The target is thioredoxin.

Target sequence: MTIRNINDTNYKEAIDAKGVTLVDFTAPWCPPCKALNPILDDLDQKYGKSVQIIKINVDDSPEVTSAYGIMSMPTVMLFKDSKPVEKFVGLRSKDFYEGLITNYIK

Starting minibinder sequence: PERVIEVDARGMSQEELKNTLYDIVRDVKGSKRIADEFARVVDEQGIMKPFADPYNEGFVFRFRGLRFLFTDKRVFITVQ

Folding the sequences together gives this model.
Amino acid sequence: MTIRNINDTNYKEAIDAKGVTLVDFTAPWCPPCKALNPILDDLDQKYGKSVQIIKINVDDSPEVTSAYGIMSMPTVMLFKDSKPVEKFVGLRSKDFYEGLITNYIK
Amino acid sequence: PERVIEVDARGMSQEELKNTLYDIVRDVKGSKRIADEFARVVDEQGIMKPFADPYNEGFVFRFRGLRFLFTDKRVFITVQ
């Protein structure tokens, strides 16, 4: 029920999970990233039992950031059963992310 | 000290914007080689694609200590 902040030391176990995981590659100084925070909080309250929402601070996690080729923030990735299925660069509306989540959850 | 350069992208094609940003990188870094790398990275990563997406409400791209905040019609370059 709480969005986890993940880094290079634990991202593999967090992403290696059954079901749907939404990953927000973010930075604290990034204005569109800050705008995404309340959107993800709302979605976690509504769907947090069906989707794992995690955040990765790109300044703190160069390994995973490089591994997924993240050069822009926010970048939202969706994993289904440990495999990447979606990647979107830039801030979208709450409805966009809600539609994305509902499309992939059972 | 942090310096911010503002580019008004209204009325620019994507190519005009890329060339404007190229010139800024060359000037700020004092290096044609780094500006050439910037141009290659922009093309390879499709940076202008998300900017042209009407549903994209903004993003930041990082390159060699520069931060490019792409908004609706403006790009803000923060120089470290």

Every structure and change in binding described here is a computational prediction, not an experimental observation.

## Candidate 1

Does a candidate with P50N, F59P and R67E gain or lose affinity against the starting design, our first baseline? It is predicted to lose a great deal.

In the baseline, binder P50 touches target V89, binder F59 lies against target V89 and G90, and binder R67 rests on target W29. The candidate cannot be placed reliably on the target. Proline may distort the binder's second strand at position 59, but no single mutation can be blamed.

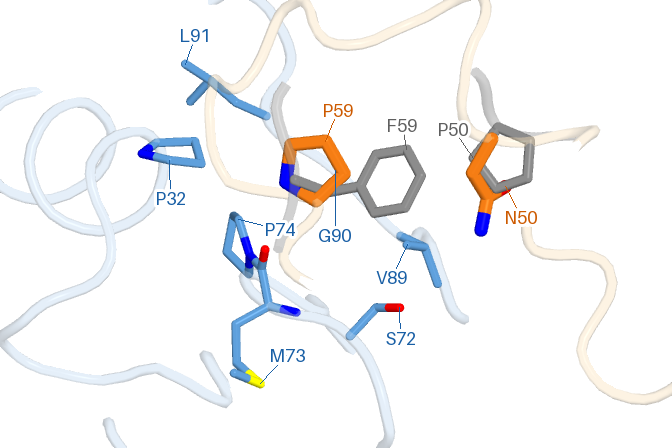
F59P and P50N are overlaid on the baseline pose near target V89 and G90, with old side chains gray, new ones orange and target residues blue. In every panel, a dashed line is a polar contact in that particular model; some don't hold up in repeat predictions, and the text doesn't count them.

## Candidate 2

Would E57A with V60F bind any differently from the baseline? Yes, far more weakly, by prediction.

Binder A57 keeps its loop's backbone hydrogen bond with target L91. On the second strand, binder F60 retains valine's contacts with target W29, C30, P32 and M73 and adds P31, but binder R62 loses target W29. The larger ring may crowd this patch despite reaching more of it.

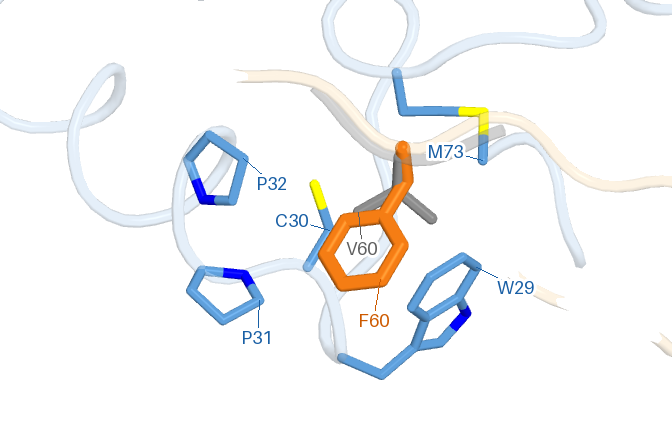
V60F is shown beside target W29, C30, P31, P32 and M73.

## Candidate 3

Would a candidate carrying E57P, G58A and F61K outcompete the baseline? No, it is expected to lose by a wide margin.

Binder loop residues E57 and G58 normally form backbone hydrogen bonds with target L91, while strand residue F61 meets target M71. No dependable binding arrangement emerges for the candidate. Proline lacks a backbone NH, alanine permits fewer bends than glycine, and lysine brings charge to a nonpolar contact, so any of them could contribute.

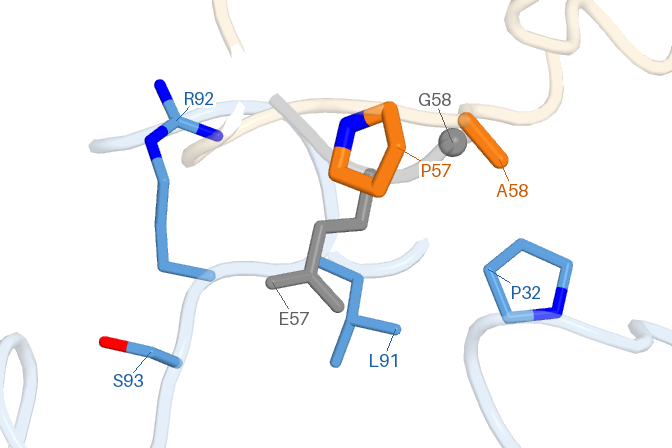
E57P and G58A are overlaid on the baseline pose near target L91, R92 and S93.

## Candidate 4

Suppose someone claims that E57D, R62N and L69F make a better binder. Should you agree? No, modelled binding is worse.

On the second strand, binder R62 forms a salt bridge with target D59 and lies along target W29 and M73. The short, neutral asparagine keeps only the backbone hydrogen bond with target M71. That is the likeliest cost, since binder D57 still holds target L91 and binder F69 touches target P31 as well as P32.

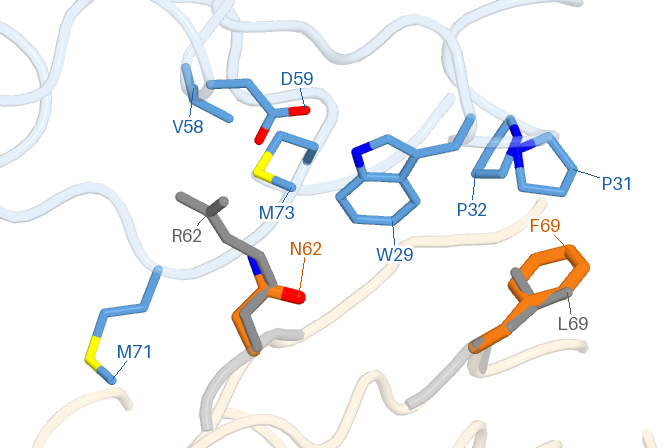
R62N and L69F appear with target W29, P31, P32, D59 and M71.

## Candidate 5

After E57M and F59S, does binding go down? Yes, it is predicted to fall.

Binder M57 reaches beyond target L91 to R92 and S93, but the small, polar S59 only grazes the target, giving up phenylalanine's packing on V89 and G90. Hydrogen bonds from binder N56 to target V89 and from binder R62 to target M71 also disappear, suggesting that the ring helps seat its neighbours.

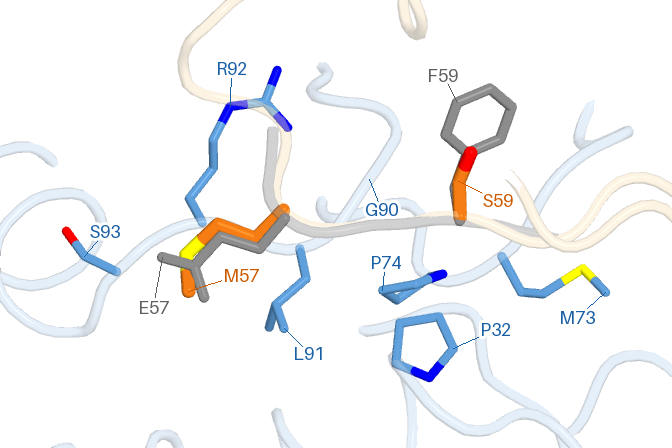
E57M and F59S are shown near target M73, G90, L91, R92 and S93.

## Candidate 6

Is the combination of R62L and L69P deleterious? Yes, computed binding weakens.

Binder L62 still touches target W29 and M73 but cannot form the salt bridge with target D59. On the third strand, binder P69 loses leucine's contact with target P32. Both the missing charge and proline's poor fit to a strand are plausible causes.

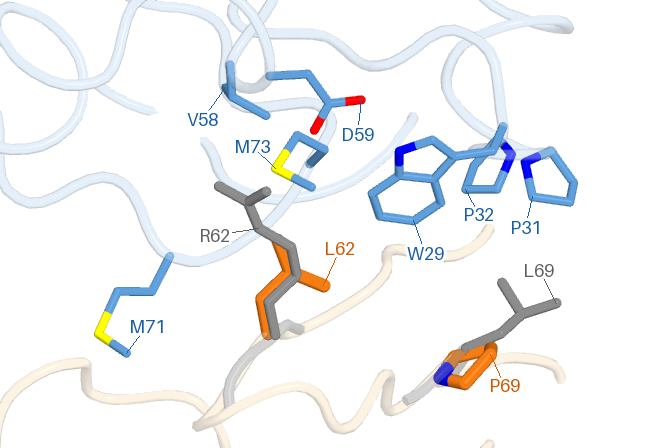
R62L and L69P appear beside target W29, P32, D59 and M73.

## Candidate 7

Does L69I gain or lose affinity? Neither: predicted affinity is about the same, and the baseline keeps leucine.

This third-strand side chain shifts from target P32 to P31, while binder V60 gains packing against target M73. Exchanging similar nonpolar residues seems to be an even trade beside these prolines.

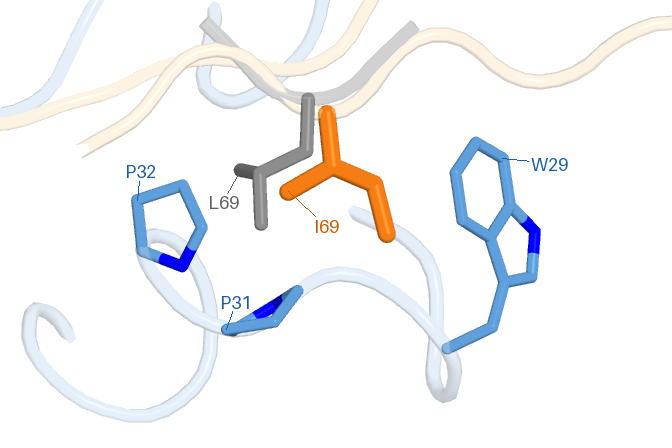
L69I is shown with target W29, P31 and P32.

## Candidate 8

Would K29L change how well the binder holds the target? Yes, it is predicted to bind more strongly, and this becomes the baseline.

Position 29 lies in the binder's first helix, where neither residue makes lasting contact with the target. Elsewhere, binder Y55 gains a backbone hydrogen bond to target R92, and binder N56 stops packing against that arginine. The effect may be indirect; the contacts do not establish its cause.

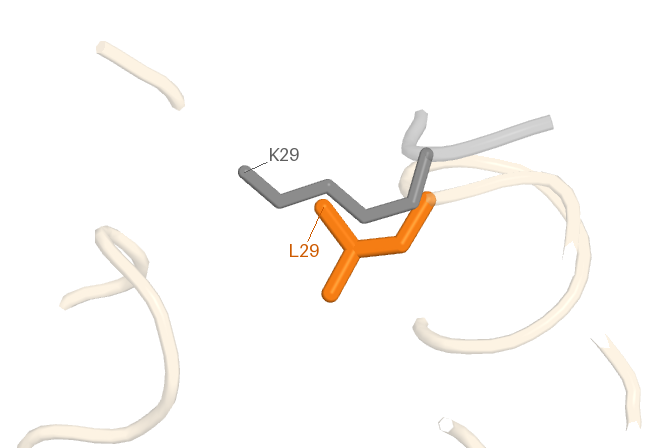
K29L is shown with no target residue close enough to draw.

## Candidate 9

Would N56Q outcompete the new baseline? No, it is expected to fall far behind.

In the binder's loop, N56 forms a hydrogen bond to the backbone of target V89. Glutamine touches target G90 and R92 but loses that bond. Binder Y55 also loses its bond to target R92, and binder F59 its contact with target G90. One extra carbon apparently puts the same amide group out of position.

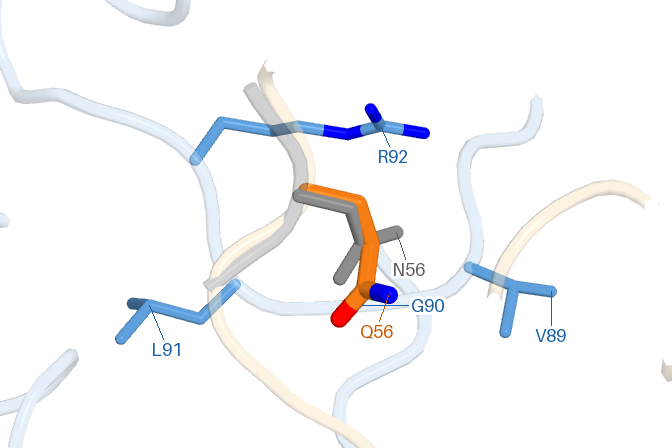
N56Q appears beside target V89, G90, L91 and R92.

## Candidate 10

Would you agree that D53V with Y55F improves on the baseline? The prediction disagrees: binding is much worse.

Both mutations sit in the binder's loop facing target R92. Valine removes the salt bridge made by D53, and F55 merely brushes the target, without the backbone bond to R92. Binder N56 also loses target G90. Depriving the arginine of polar partners probably hurts, though the two mutations cannot be separated.

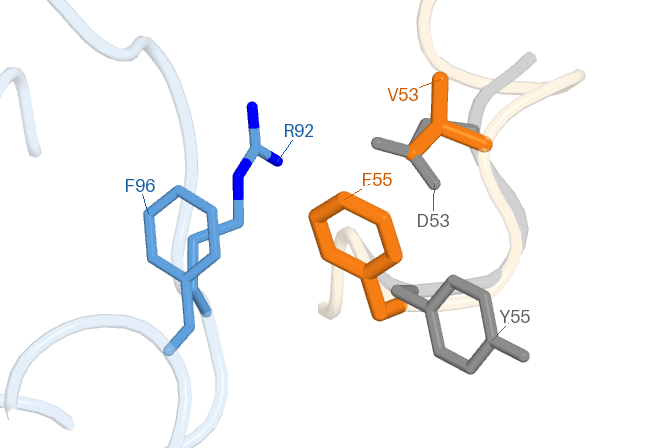
Y55F and D53V are shown with target R92 and F96.

## Candidate 11

Does binding drop after N56G and R67H? Yes, modelled binding drops sharply.

On the third strand, binder H67 still meets target W29. Binder G56, however, has no side chain to bond with target V89, and the contacts of binder Y55 with target R92 and binder F59 with target G90 vanish. These losses echo N56Q and point toward position 56, without clearing R67H.

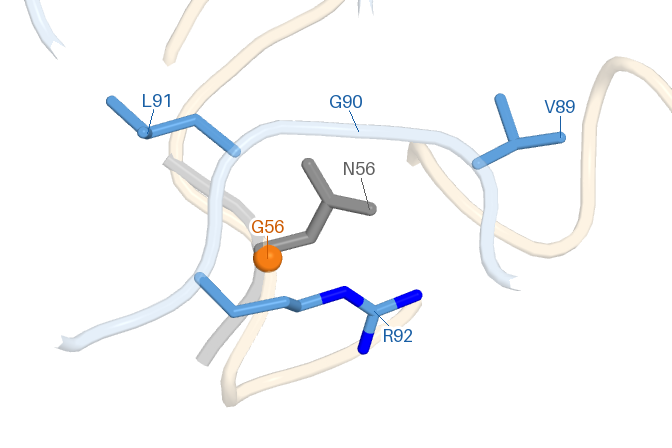
N56G appears near target V89, G90, L91 and R92.

## Candidate 12

Are Y55W and R62F together harmful to binding? Yes, they are predicted to weaken it.

Binder W55 loses the loop's backbone bond to target R92. Binder F62 lies against target M71 and M73 but gives up arginine's contacts with target W29, V58 and D59. An aromatic ring can pack here, but it cannot supply a salt bridge, which may explain part of the loss.

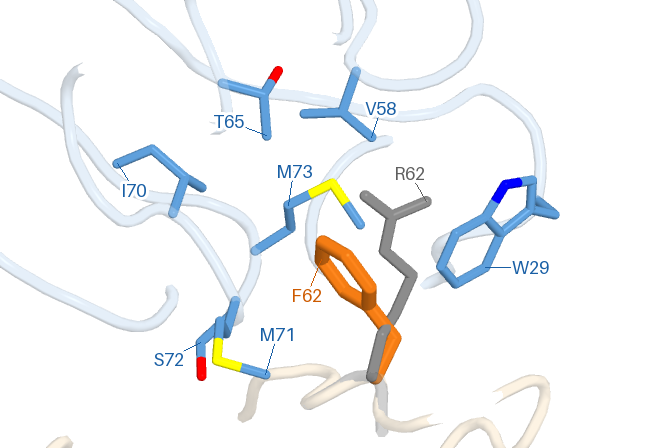
R62F is shown among target W29, V58, M71 and M73.

## Candidate 13

Is affinity gained or lost with D53E, R62M and L69V? The computed result is a large loss.

Binder E53 preserves the salt bridge with target R92, although binder Y55 now packs against that residue instead of bonding to it. Binder M62 touches target W29, M71 and M73 but leaves D59 without its partner, and the shorter binder V69 falls away from target P32. Several losses may be adding up.

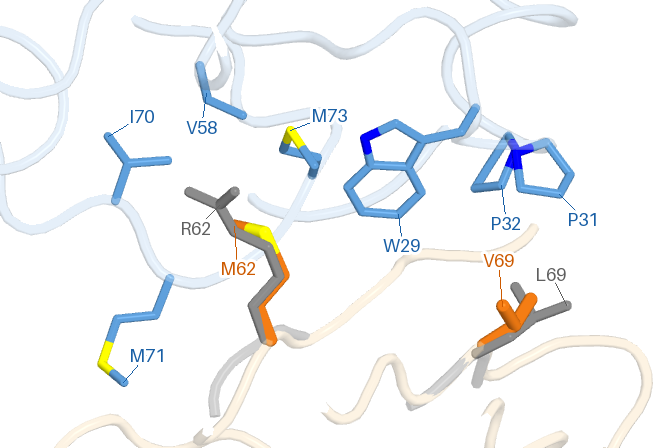
R62M and L69V appear with target W29, P32, M71 and M73.

## Candidate 14

Would Y22R, F63M and T78I make any difference to binding? Yes, predicted binding is stronger, and all three join the baseline.

On the second strand, binder F63 hardly reaches target M71, whereas methionine settles against it, perhaps because its flexible chain fits more easily. Binder positions 22, in the first helix, and 78, in the fourth strand, have no persistent target contact before or after. F63M offers the visible explanation, but it is not tested alone.

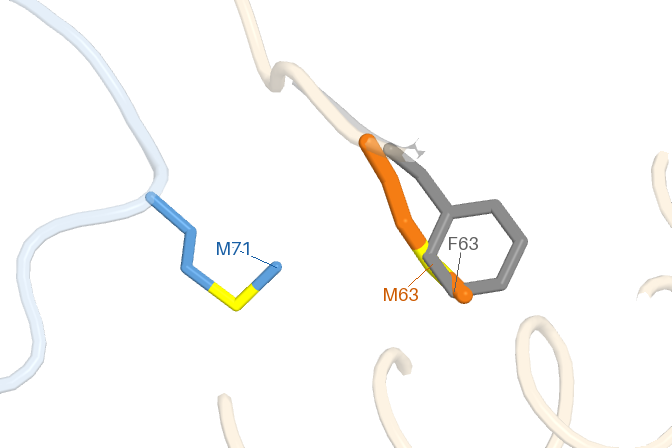
F63M is shown beside target M71.

## Candidate 15

Would a candidate with D53G, N56A and F59I beat this baseline in competition for the target? No, it is expected to lose heavily.

The mutations remove the binder loop's charged partner for target R92, its amide for bonding to target V89, and the strand's ring over target V89 and G90. The candidate's placement is too uncertain to read new contacts, but stripping neighbouring anchors together plausibly unseats it.

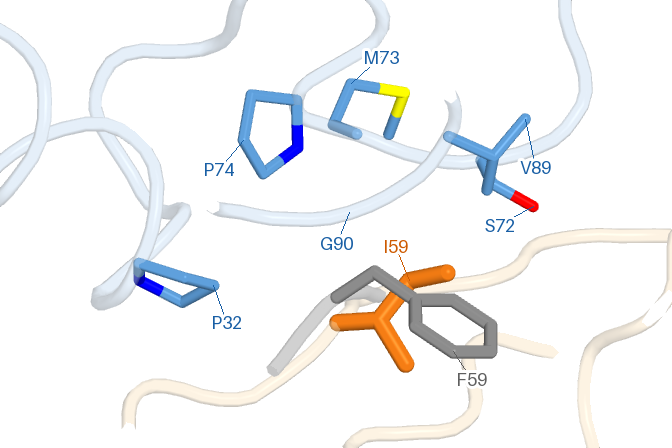
F59I is overlaid on the baseline pose near target M73, P74, V89 and G90.

## Candidate 16

Does binding go down with F59W alone? Yes, steeply, according to the prediction.

Binder W59 keeps target V89 but loses G90. Target M71 also loses its packing with binder V41 and M63 and its backbone bond with binder R62. The larger ring may displace the second strand, so being aromatic does not appear to be enough.

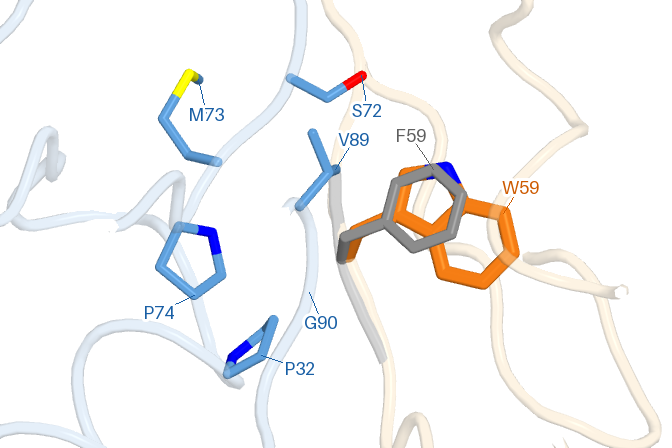
F59W appears among target P32, M73, P74, V89 and G90.

## Candidate 17

Is D27E with P50K deleterious? No, the pair is predicted to improve binding, and both are kept.

Binder position 27, in the first helix, makes no sustained target contact with either residue. In the third helix, binder K50 touches target V89 as proline does, presumably through its hydrocarbon stretch. Binder F59 loses its contact with target G90. These contacts do not explain the gain.

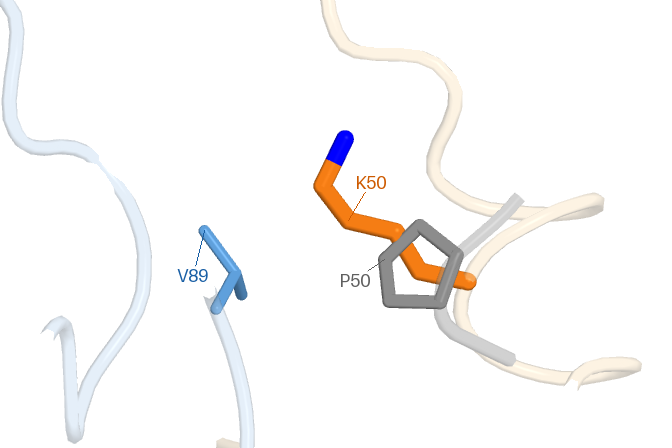
P50K is shown beside target V89.

## What the predictions favor

The best design is candidate 17, which carries Y22R, D27E, K29L, P50K, F63M and T78I. Its predicted binding is far better than that of the starting design, and its interface is modelled with confidence.

Final sequence: PERVIEVDARGMSQEELKNTLRDIVREVLGSKRIADEFARVVDEQGIMKKFADPYNEGFVFRMRGLRFLFTDKRVFIIVQ

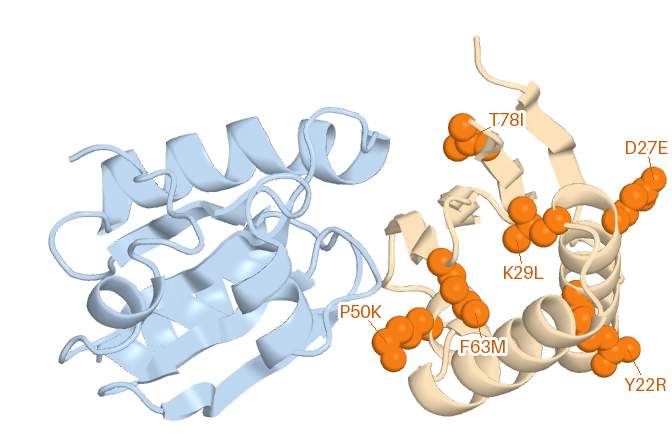
The final complex shows the target in pale blue and the binder in pale orange, with side chains that differ from the start as orange spheres.

The predictions favor a binder whose loop and second strand pair with thioredoxin's backbone: binder E57 and G58 with target L91, binder V60 with target M73, and binder R62 with target M71.

Along this stretch, single mutations give the clearest support for binder N56, whose short amide reaches the backbone of target V89, and binder F59, whose moderately sized ring packs against that valine. Combined mutations suggest keeping an acidic residue at binder position 53 for target R92, a compact valine at 60 for target W29, C30 and P32, and arginine at 62 to combine packing with a salt bridge to target D59.

Around this core, the favored design surrounds target M71 with binder V41, Q45, F61 and M63, and sets binder K50 against target V89 and binder R67 against target W29. Leucine or isoleucine suits binder position 69 beside the target's prolines. Residues away from the interface deserve attention too, as K29L shows.

The predictions argue against lengthening binder residue 56 or enlarging the ring at 59. With less certainty, since those mutations come in groups, they also disfavor prolines in the contacting strands, small side chains at 56 or 59, extra bulk at 60, and removing the charge at 53 or 62.